The target is the bacterial flagellar protein FlgN.

Target sequence: MKSVRGEFVRKLGCLRLELQHLEESLRTNNLSGIEDQSRSIQDLLLDLVKQQRKLTRAEQLSLRPRFASLREDALHSLEVARRILDDSLEAMLVLVKSVQETSGYGRDAQGTSIMVDRKA

Starting binder, a 92-residue minibinder: MEEFKKELEEKIDELMELAEEAFEEIDKIELDDPPGRERVERIFYLLFELLFGLIALIMSNKEGSKKAYEEAMKEIKELMKELKEMIKKLKK

The predicted pose of the binder on its target:
Amino acid sequence: MKSVRGEFVRKLGCLRLELQHLEESLRTNNLSGIEDQSRSIQDLLLDLVKQQRKLTRAEQLSLRPRFASLREDALHSLEVARRILDDSLEAMLVLVKSVQETSGYGRDAQGTSIMVDRKA
Amino acid sequence: MEEFKKELEEKIDELMELAEEAFEEIDKIELDDPPGRERVERIFYLLFELLFGLIALIMSNKEGSKKAYEEAMKEIKELMKELKEMIKKLKK
């Protein structure tokens, strides 16, 4: 009983830590980190959902403050991801405009790889 | 295109607003009964699905893959539809 609740709290701490690592990886453009932390977070969520169902009703009530804290962390992570996405969209728009300028003003076949979605 | 960027930004803003609205409704849920637990579990599931959808958009943009971008956007739209349905249920 103490070990079940204790293990659940420990895994919540792990999830919080991985969200912090993901935020750092997103900010520093660490692509391998983003992939690793995203996978770890998915695994932790699945495990936490399974373990949450093993908690008694009283144990779930005692954990209410920690659920509120996790909600705040999740909303923060969403905001960080949105902000990084907004920055990424600016870069994509510059790329699209560069392709349009090259195709509309190319001297000769120098602009052979202009089509973005067909570039493979 | 600025139209493309504006449309996407508006969609993402709508998604963030829906997520916040869903959490406002969760504050009204009683955790000490099984239906309350199930609603909280579903909201957290959807929140993290939204996060992973946004990450997929970020990754598709960094890869420069239009196909990956379109797939991520489709997932986002499906998540938004599910979130709107959940908010409707929560207000009942």
């Amino acid at each position: 009983m103490k070990s079940v609740r204790g293990e659940f709290v420990r895994k919540l701490g792990c999830l919080r830590l991985e969200l912090q690592h993901l935020e750092e990886s997103l900010r520093t453009n660490n692509l391998s980190g983003i992939e690793d932390q995203s996978r770890s977070i998915q695994d932790l969520l699945l495990d936490l959902v399974k373990q949450q169902r093993k908690l008694t009703r009283a144990e779930q009530l005692s954990l209410r403050p920690r659920f509120a804290s996790l909600r705040e962390d999740a909303l923060h992570s969403l905001e960080v991801a949105r902000r990084i996405l907004d920055d990424s969209l600016e870069a994509m728009l510059v790329l699209v405009k560069s392709v349009q300028e090259t195709s509309g003003y190319g001297r000769d076949a120098q602009g052979t790889s202009i089509m973005v979605d067909r570039k493979a | 295109m600025e139209e493309f960027k504006k449309e996407l930004e508006e969609k993402i803003d709508e998604l963030m607003e829906l997520a916040e609205e869903a959490f406002e409704e969760i504050d009204k849920i009683e955790l000490d009964d099984p239906p309350g637990r199930e609603r909280v579990e579903r909201i957290f599931y959807l929140l993290f699905e939204l996060l992973f959808g946004l990450i997929a958009l970020i990754m598709s943009n960094k890869e420069g893959s239009k196909k990956a971008y379109e797939e991520a956007m489709k997932e986002i739209k499906e998540l938004m539809k599910e979130l709107k349905e959940m908010i409707k249920k929560l207000k009942k």

All structures and binding outcomes described here were predicted by computer rather than measured.

## Trial 1: Positions 8 and 52

Against the starting design, Leu8Ile with Phe52Tyr likely lost on binding, by a wide margin. The binder's Leu8 had rested on target Leu89, and Phe52 had nestled among target Ser38, Ile41, Gln42 and Leu45. Tyrosine's hydroxyl may have crowded that site, or isoleucine's branching may have fitted poorly, but the variant could not be placed reliably enough to tell.

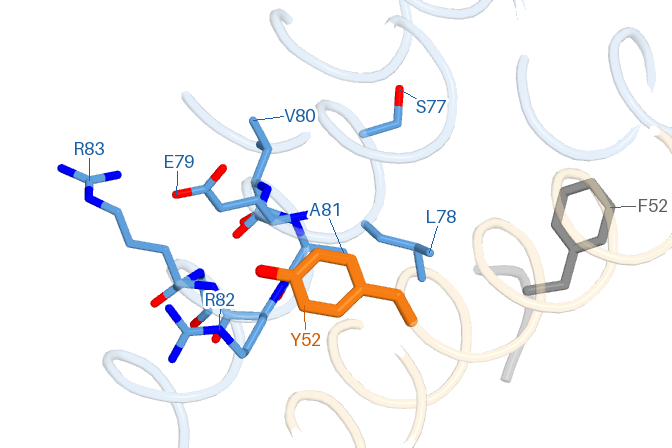
Phe52Tyr overlaid on the starting pose, with the old side chain in gray, the new one in orange and target residues including Ser77, Leu78 and Ala81 in blue. The close-ups each come from a single predicted structure, whose polar contacts are dashed; a bond that most other predictions lack is treated as absent in the text.

## Trial 2: Positions 9 and 16

Predicted binding after Glu9Arg and Met16Tyr was reduced. The binder's Glu9 had only grazed target Asp86, whereas Met16 had lain against target Leu78 and Arg82. A rigid ring may be a poor substitute for flexible methionine there, though the variant's position was too uncertain to check.

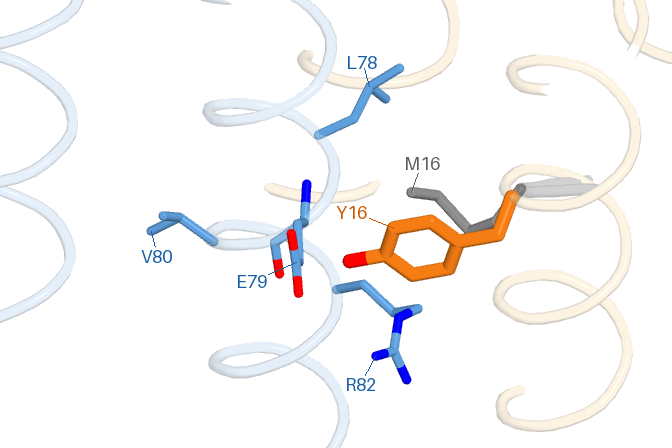
Met16Tyr overlaid on the starting pose, with target Leu78, Glu79 and Arg82.

## Trial 3: Positions 47 and 50

Incorporating Leu47Met and Leu50Val was expected to reduce affinity sharply. The binder's Leu47 had covered target Ala74 and Leu78, with Leu50 just brushing Leu78. No dependable complex emerged. Both replacements are hydrophobic, so shape may have mattered, as may valine's weaker preference for helices.

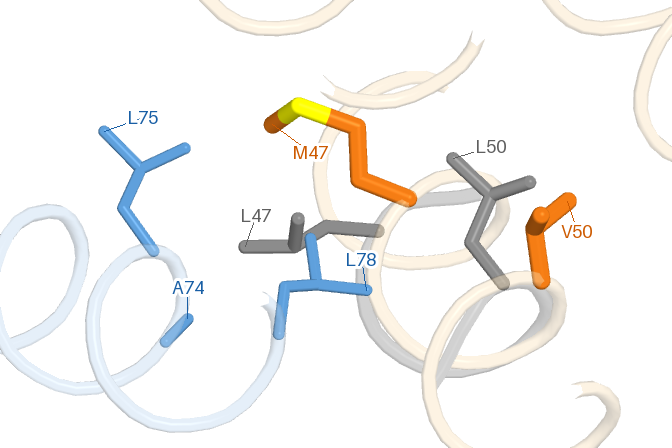
Leu47Met and Leu50Val overlaid on the starting pose, with target Ala74, Leu75 and Leu78.

## Trial 4: Positions 32 and 33

With Asp32Lys and Asp33His, modelled binding came out weaker than for the starting design. Both aspartates sat in a binder loop near target Arg57, with Asp32 making a backbone hydrogen bond to it. Removing negative charges and adding a positive one beside an arginine plausibly hurt, although the new arrangement was unresolved.

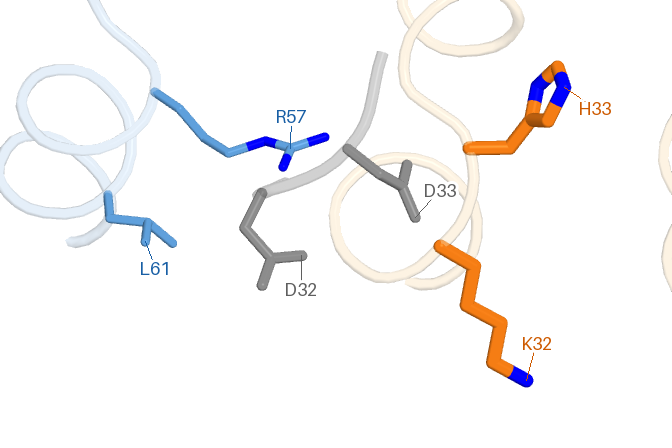
Asp32Lys and Asp33His overlaid on the starting pose, with target Arg57 and Leu61.

## Trial 5: Positions 2 and 66

Glu2Leu and Lys66Gln came next, giving a binder predicted to hold FlgN more loosely. Neither original residue, in the binder's first and third helices respectively, had touched the target consistently, and the variant had no trustworthy placement. The contacts did not explain this loss.

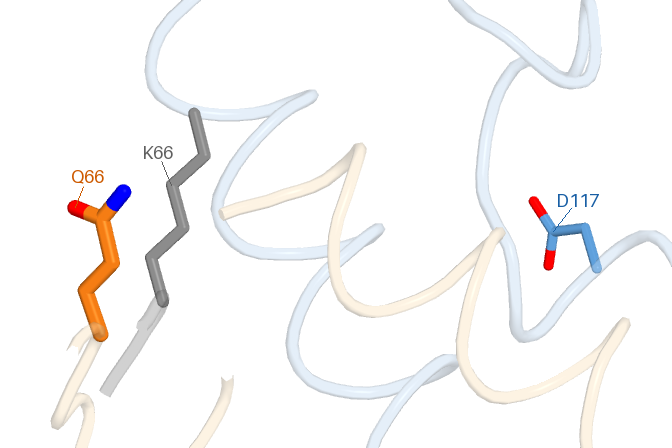
Lys66Gln, shown with target Asp117.

## Trial 6: Positions 37 and 54

Versus the starting design, the variant with Arg37Gln and Leu54Glu was predicted to be much the weaker binder. The binder's Arg37 had hydrogen-bonded to target Gln60 while sitting near the like-charged Arg57. Leu54 had lain on target Ala81, a nonpolar spot where a glutamate would be costly to bury. That seemed the likelier problem, but no reliable pose was available to confirm it.

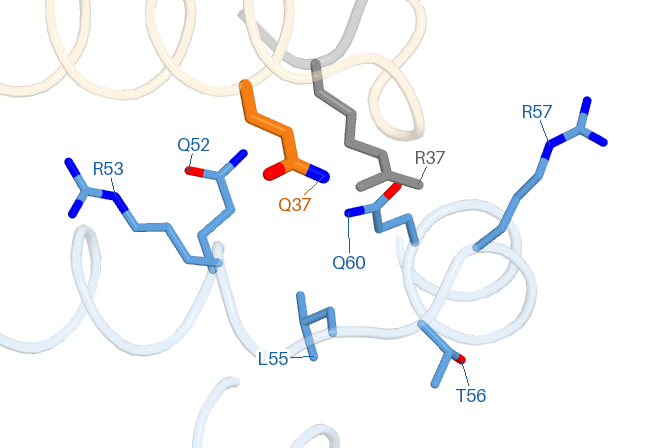
Arg37Gln with target residues including Arg57 and Gln60.

## Trial 7: Positions 9 and 15

Against the starting design, Glu9Lys with Leu15Ile likely won on binding, and by a lot. The binder's Glu9 had grazed target Asp86, and Lys9 lightly touched both Asp86 and Leu89. Position 15 made no lasting target contact in either form.

Putting a positive charge near an aspartate makes chemical sense, but such light contacts hardly explained so large a gain. Arginine here had also been part of a losing pair in trial 2, so charge alone guaranteed nothing. Both mutations were kept, and this variant became the current lead.

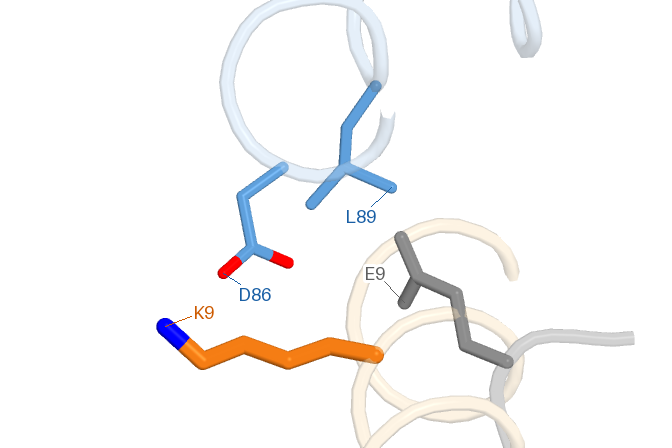
Glu9Lys with target Asp86 and Leu89.

## Trial 8: Positions 23 and 63

Computed binding after Phe23Arg and Glu63Arg improved on the current lead. The binder's Phe23 had touched target Arg71, Ala74 and Leu75. Arg23 kept the Leu75 contact and added a salt bridge to target Glu72, while Arg63 reached target Glu35 for another, where Glu63 had made no regular contact.

Elsewhere, binder Ile26 and Phe44 gained contact with target Arg71, and binder Glu41 lost its salt bridge to target Arg53. The new charge pairs probably helped, and both arginines were carried forward.

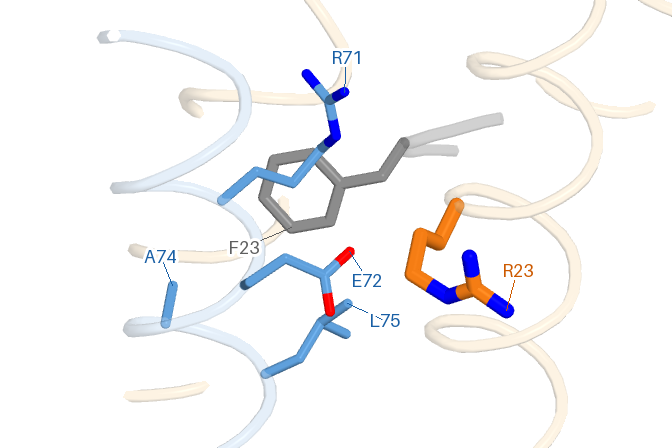
Phe23Arg with target Arg71, Glu72, Ala74 and Leu75.

## Trial 9: Positions 41 and 61

Adding Glu41Ile and Asn61Tyr was predicted to cut affinity substantially. The binder's Glu41 had leaned on target Gln52, and Ile41 also reached Val49 and Phe67. Tyr61 left Asn61's partner, target Met92, for Val96 and Gln100. The whole binder shifted, and its Phe4 lost Met92 too, suggesting that the new contacts came at the expense of the overall fit.

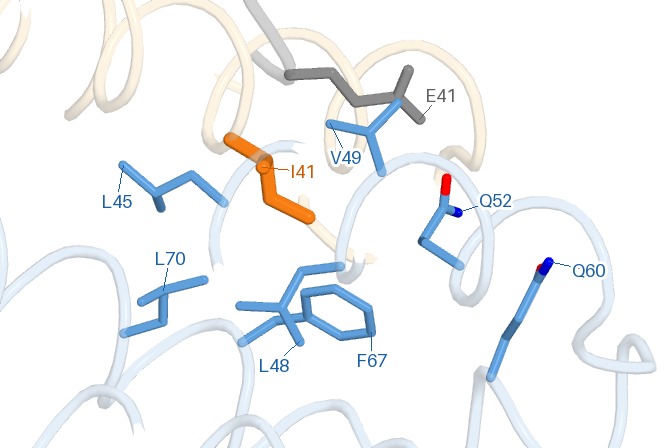
Glu41Ile with target residues including Val49, Gln52 and Phe67.

## Trial 10: Positions 12 and 52

With Ile12Gln and Phe52Gln, predicted binding came out far weaker than for the current lead. At binder position 12, glutamine kept target Arg82 but lost Leu85. At position 52, it hydrogen-bonded to the backbone of target Ser38 but gave up Ile41, Gln42 and Leu45. The hydrogen bond apparently could not make up for the hydrophobic packing lost at the two sites.

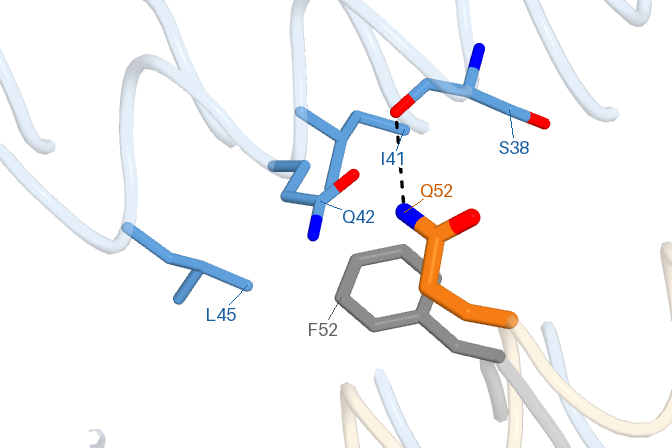
Phe52Gln with target Ser38, Ile41, Gln42 and Leu45.

## Trial 11: Positions 20 and 37

The next pair, Glu20Tyr and Arg37Leu, produced a tighter predicted binder than the current lead. Tyr20 settled against target Leu75, where the binder's Glu20 had made no stable contact. Leu37 gave up the hydrogen bond to target Gln60 and only skimmed Arg57, Leu61 and Arg64, but it removed a positive charge beside Arg57.

Added packing and reduced repulsion could both have contributed, though removing that charge had not rescued trial 6. Both mutations joined the current lead.

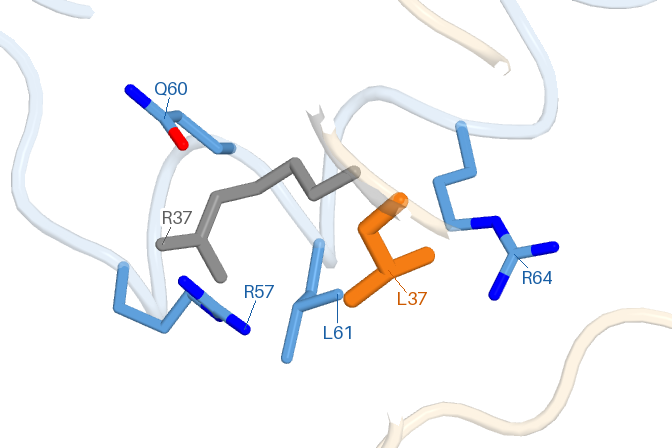
Arg37Leu with target Arg57, Gln60, Leu61 and Arg64.

## Trial 12: Positions 47 and 59

Versus the current lead, the Leu47Val and Met59Val variant was probably a far weaker binder in the prediction. The binder's Leu47 had by now settled against target Arg71, which Val47 no longer reached. Met59 had spanned target Leu31, Ile34 and Glu35, whereas Val59 kept only Leu31. Valine seemed too short for these sites, although methionine's showing in trial 3 suggested that length was not everything at position 47.

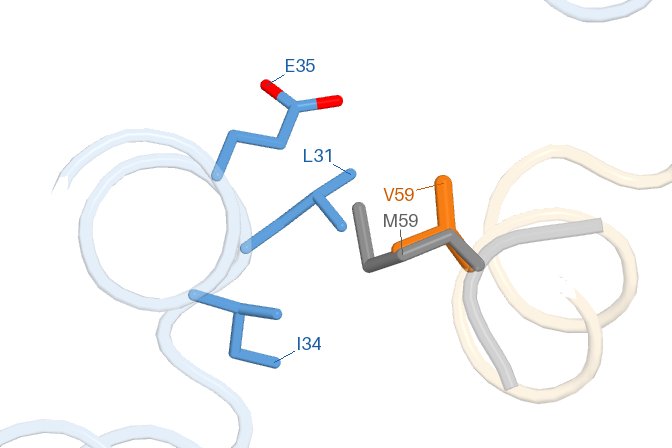
Met59Val with target Leu31, Ile34 and Glu35.

## Trial 13: Positions 45 and 52

Against the current lead, Tyr45Leu with Phe52Leu likely lost on binding. The binder's new Leu45 preserved tyrosine's contacts with target Leu45 and Val49, but not its hydrogen bond to Gln52. Binder Leu52 held on to target Ser38, Ile41 and Gln42 but fell short of Leu45.

The loss was milder than with tyrosine or glutamine at position 52. That fitted a site preferring a large, wholly nonpolar side chain, though each came with a different second mutation.

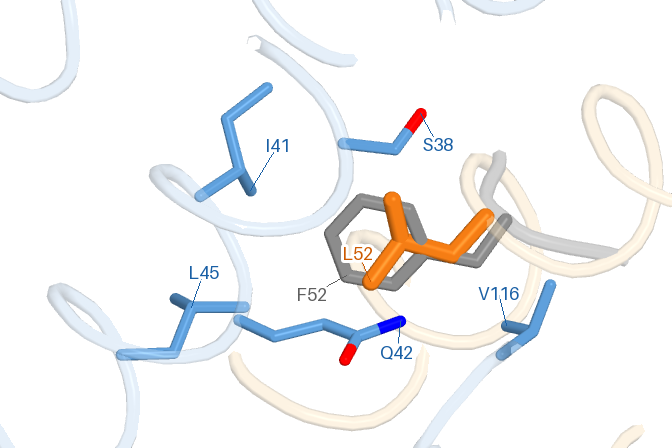
Phe52Leu with target residues including Ser38, Ile41, Gln42 and Leu45.

## Trial 14: Positions 44 and 57

Modelled binding after Phe44Trp and Leu57Ile was greatly reduced. The binder's Phe44 had fitted against target Phe67, Leu70 and Arg71. Trp44 kept Leu70 but traded the others for Leu45, suggesting that the larger ring could not sit the same way. Binder Ile57 retained target Leu85 but lost Met92, so either change could have done the damage.

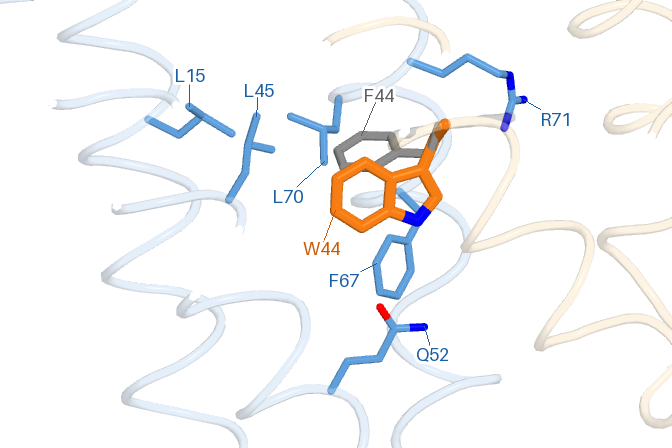
Phe44Trp with target residues including Leu45, Phe67, Leu70 and Arg71.

## Trial 15: Positions 58 and 64

Introducing Ile58Leu and Gly64Phe was expected to lower affinity steeply. The binder's Ile58 had sat against target Ala81, Ile84 and Leu85, while Gly64, in a loop, had just brushed target Leu95. The variant found no convincing placement. Leucine may have misfitted the patch, or the loop may have needed glycine's small size and backbone freedom.

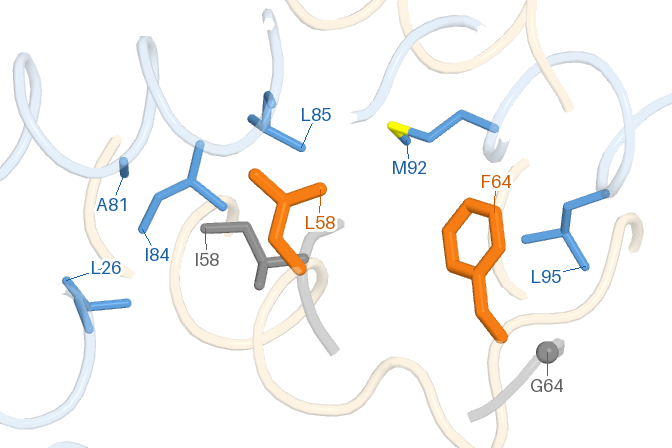
Ile58Leu and Gly64Phe overlaid on the current lead's pose, with target residues including Ala81, Ile84, Leu85 and Leu95.

## Trial 16: Positions 41 and 67

With Glu41Trp and Lys67Glu, computed binding came out weaker than for the current lead. Binder Trp41 touched target Phe8, Leu48, Gln52 and Phe67, but lacked Glu41's hydrogen bond to Gln52. Nearby, binder Tyr45 lost its hold on target Val49 and its own bond to Gln52. Binder position 67 also lost a faint contact with target Asp117. As in trial 9, a hydrophobic residue at position 41 gained contacts yet may have unsettled the fit.

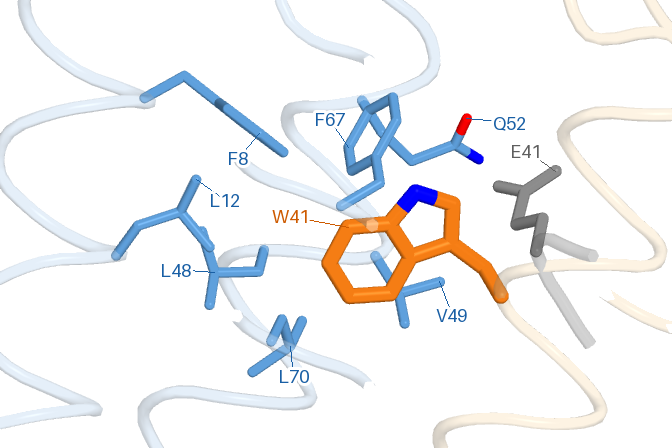
Glu41Trp with target residues including Phe8, Leu48, Gln52 and Phe67.

## Trial 17: Positions 1 and 26

Met1Ser and Ile26Val together gave a binder predicted to be about as tight as the current lead. The binder's Ser1 still touched target Leu93, and Val26 still touched target Arg71, so the smaller side chains seemed sufficient. With no gain, neither was kept.

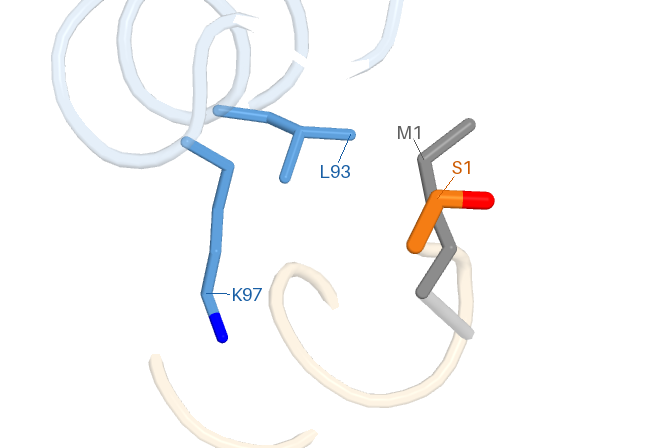
Met1Ser with target Leu93 and Lys97.

## Trial 18: Positions 5 and 44

Versus the current lead, the Lys5Arg and Phe44Lys variant was predicted to be the weaker binder by far. Binder Arg5 preserved lysine's salt bridge to target Glu90 but lost the packing against Leu89. Lys44 made only glancing contact with target Gln52, Phe67 and Leu70, and none with Arg71. A flexible, charged chain was probably a poor replacement for a ring on this largely hydrophobic patch.

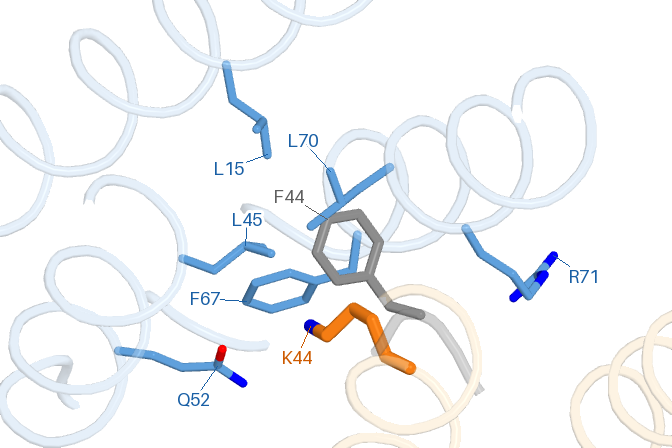
Phe44Lys with target residues including Gln52, Phe67, Leu70 and Arg71.

## What FlgN wants from a binder

The best design was the one from trial 11, carrying Glu9Lys, Leu15Ile, Glu20Tyr, Phe23Arg, Arg37Leu and Glu63Arg. It was predicted to bind far better than the start, with a confidently modelled interface.

Its sequence: MEEFKKELKEKIDEIMELAYEAREEIDKIELDDPPGLERVERIFYLLFELLFGLIALIMSNKRGSKKAYEEAMKEIKELMKELKEMIKKLKK

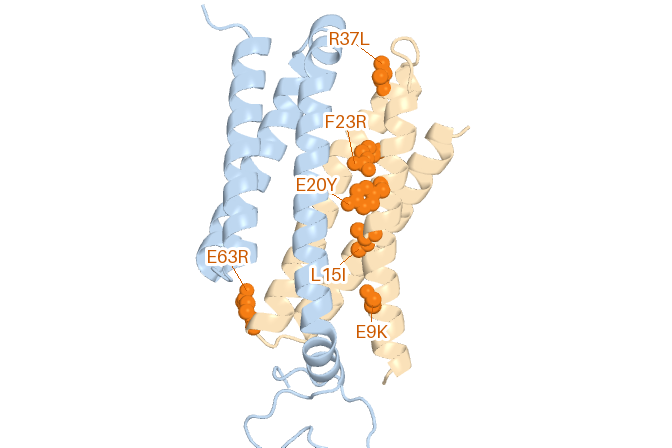
The final complex, with the target in pale blue, the binder in pale orange and side chains that differ from the start as orange spheres.

Because mutations came in pairs, lessons about single positions remain inferences. The predictions favored a closely fitted hydrophobic face on the binder's second helix: Phe44 against target Phe67 and Leu70, Phe52 against Ile41 and Leu45, Leu54 and Ile58 against Ala81 and Leu85, and a long Met59 reaching Leu31 and Ile34. Leucines at binder positions 47 and 57 also fared better than their replacements. Binder Phe48 and Leu51 belonged to this face too, but were never varied. On the first helix, Leu8, Ile12 and Met16 covered target Leu89, Leu85 and Leu78, respectively.

The predicted gains came around this core. In the best design, binder Lys9 formed a salt bridge with target Asp86 and Arg23 with target Glu72, while Tyr20 covered target Leu75. Arg63's bridge to target Glu35 did not persist. The predictions also favored keeping polar groups at binder Glu41 and Tyr45 to hydrogen-bond with target Gln52.

On this evidence, the things to avoid are positive charge near target Arg57, polar or charged side chains in the core, and bulky hydrophobic ones at binder position 41. Even conservative swaps in the core accompanied large predicted losses, so the predictions favored preserving its shape and improving the edges.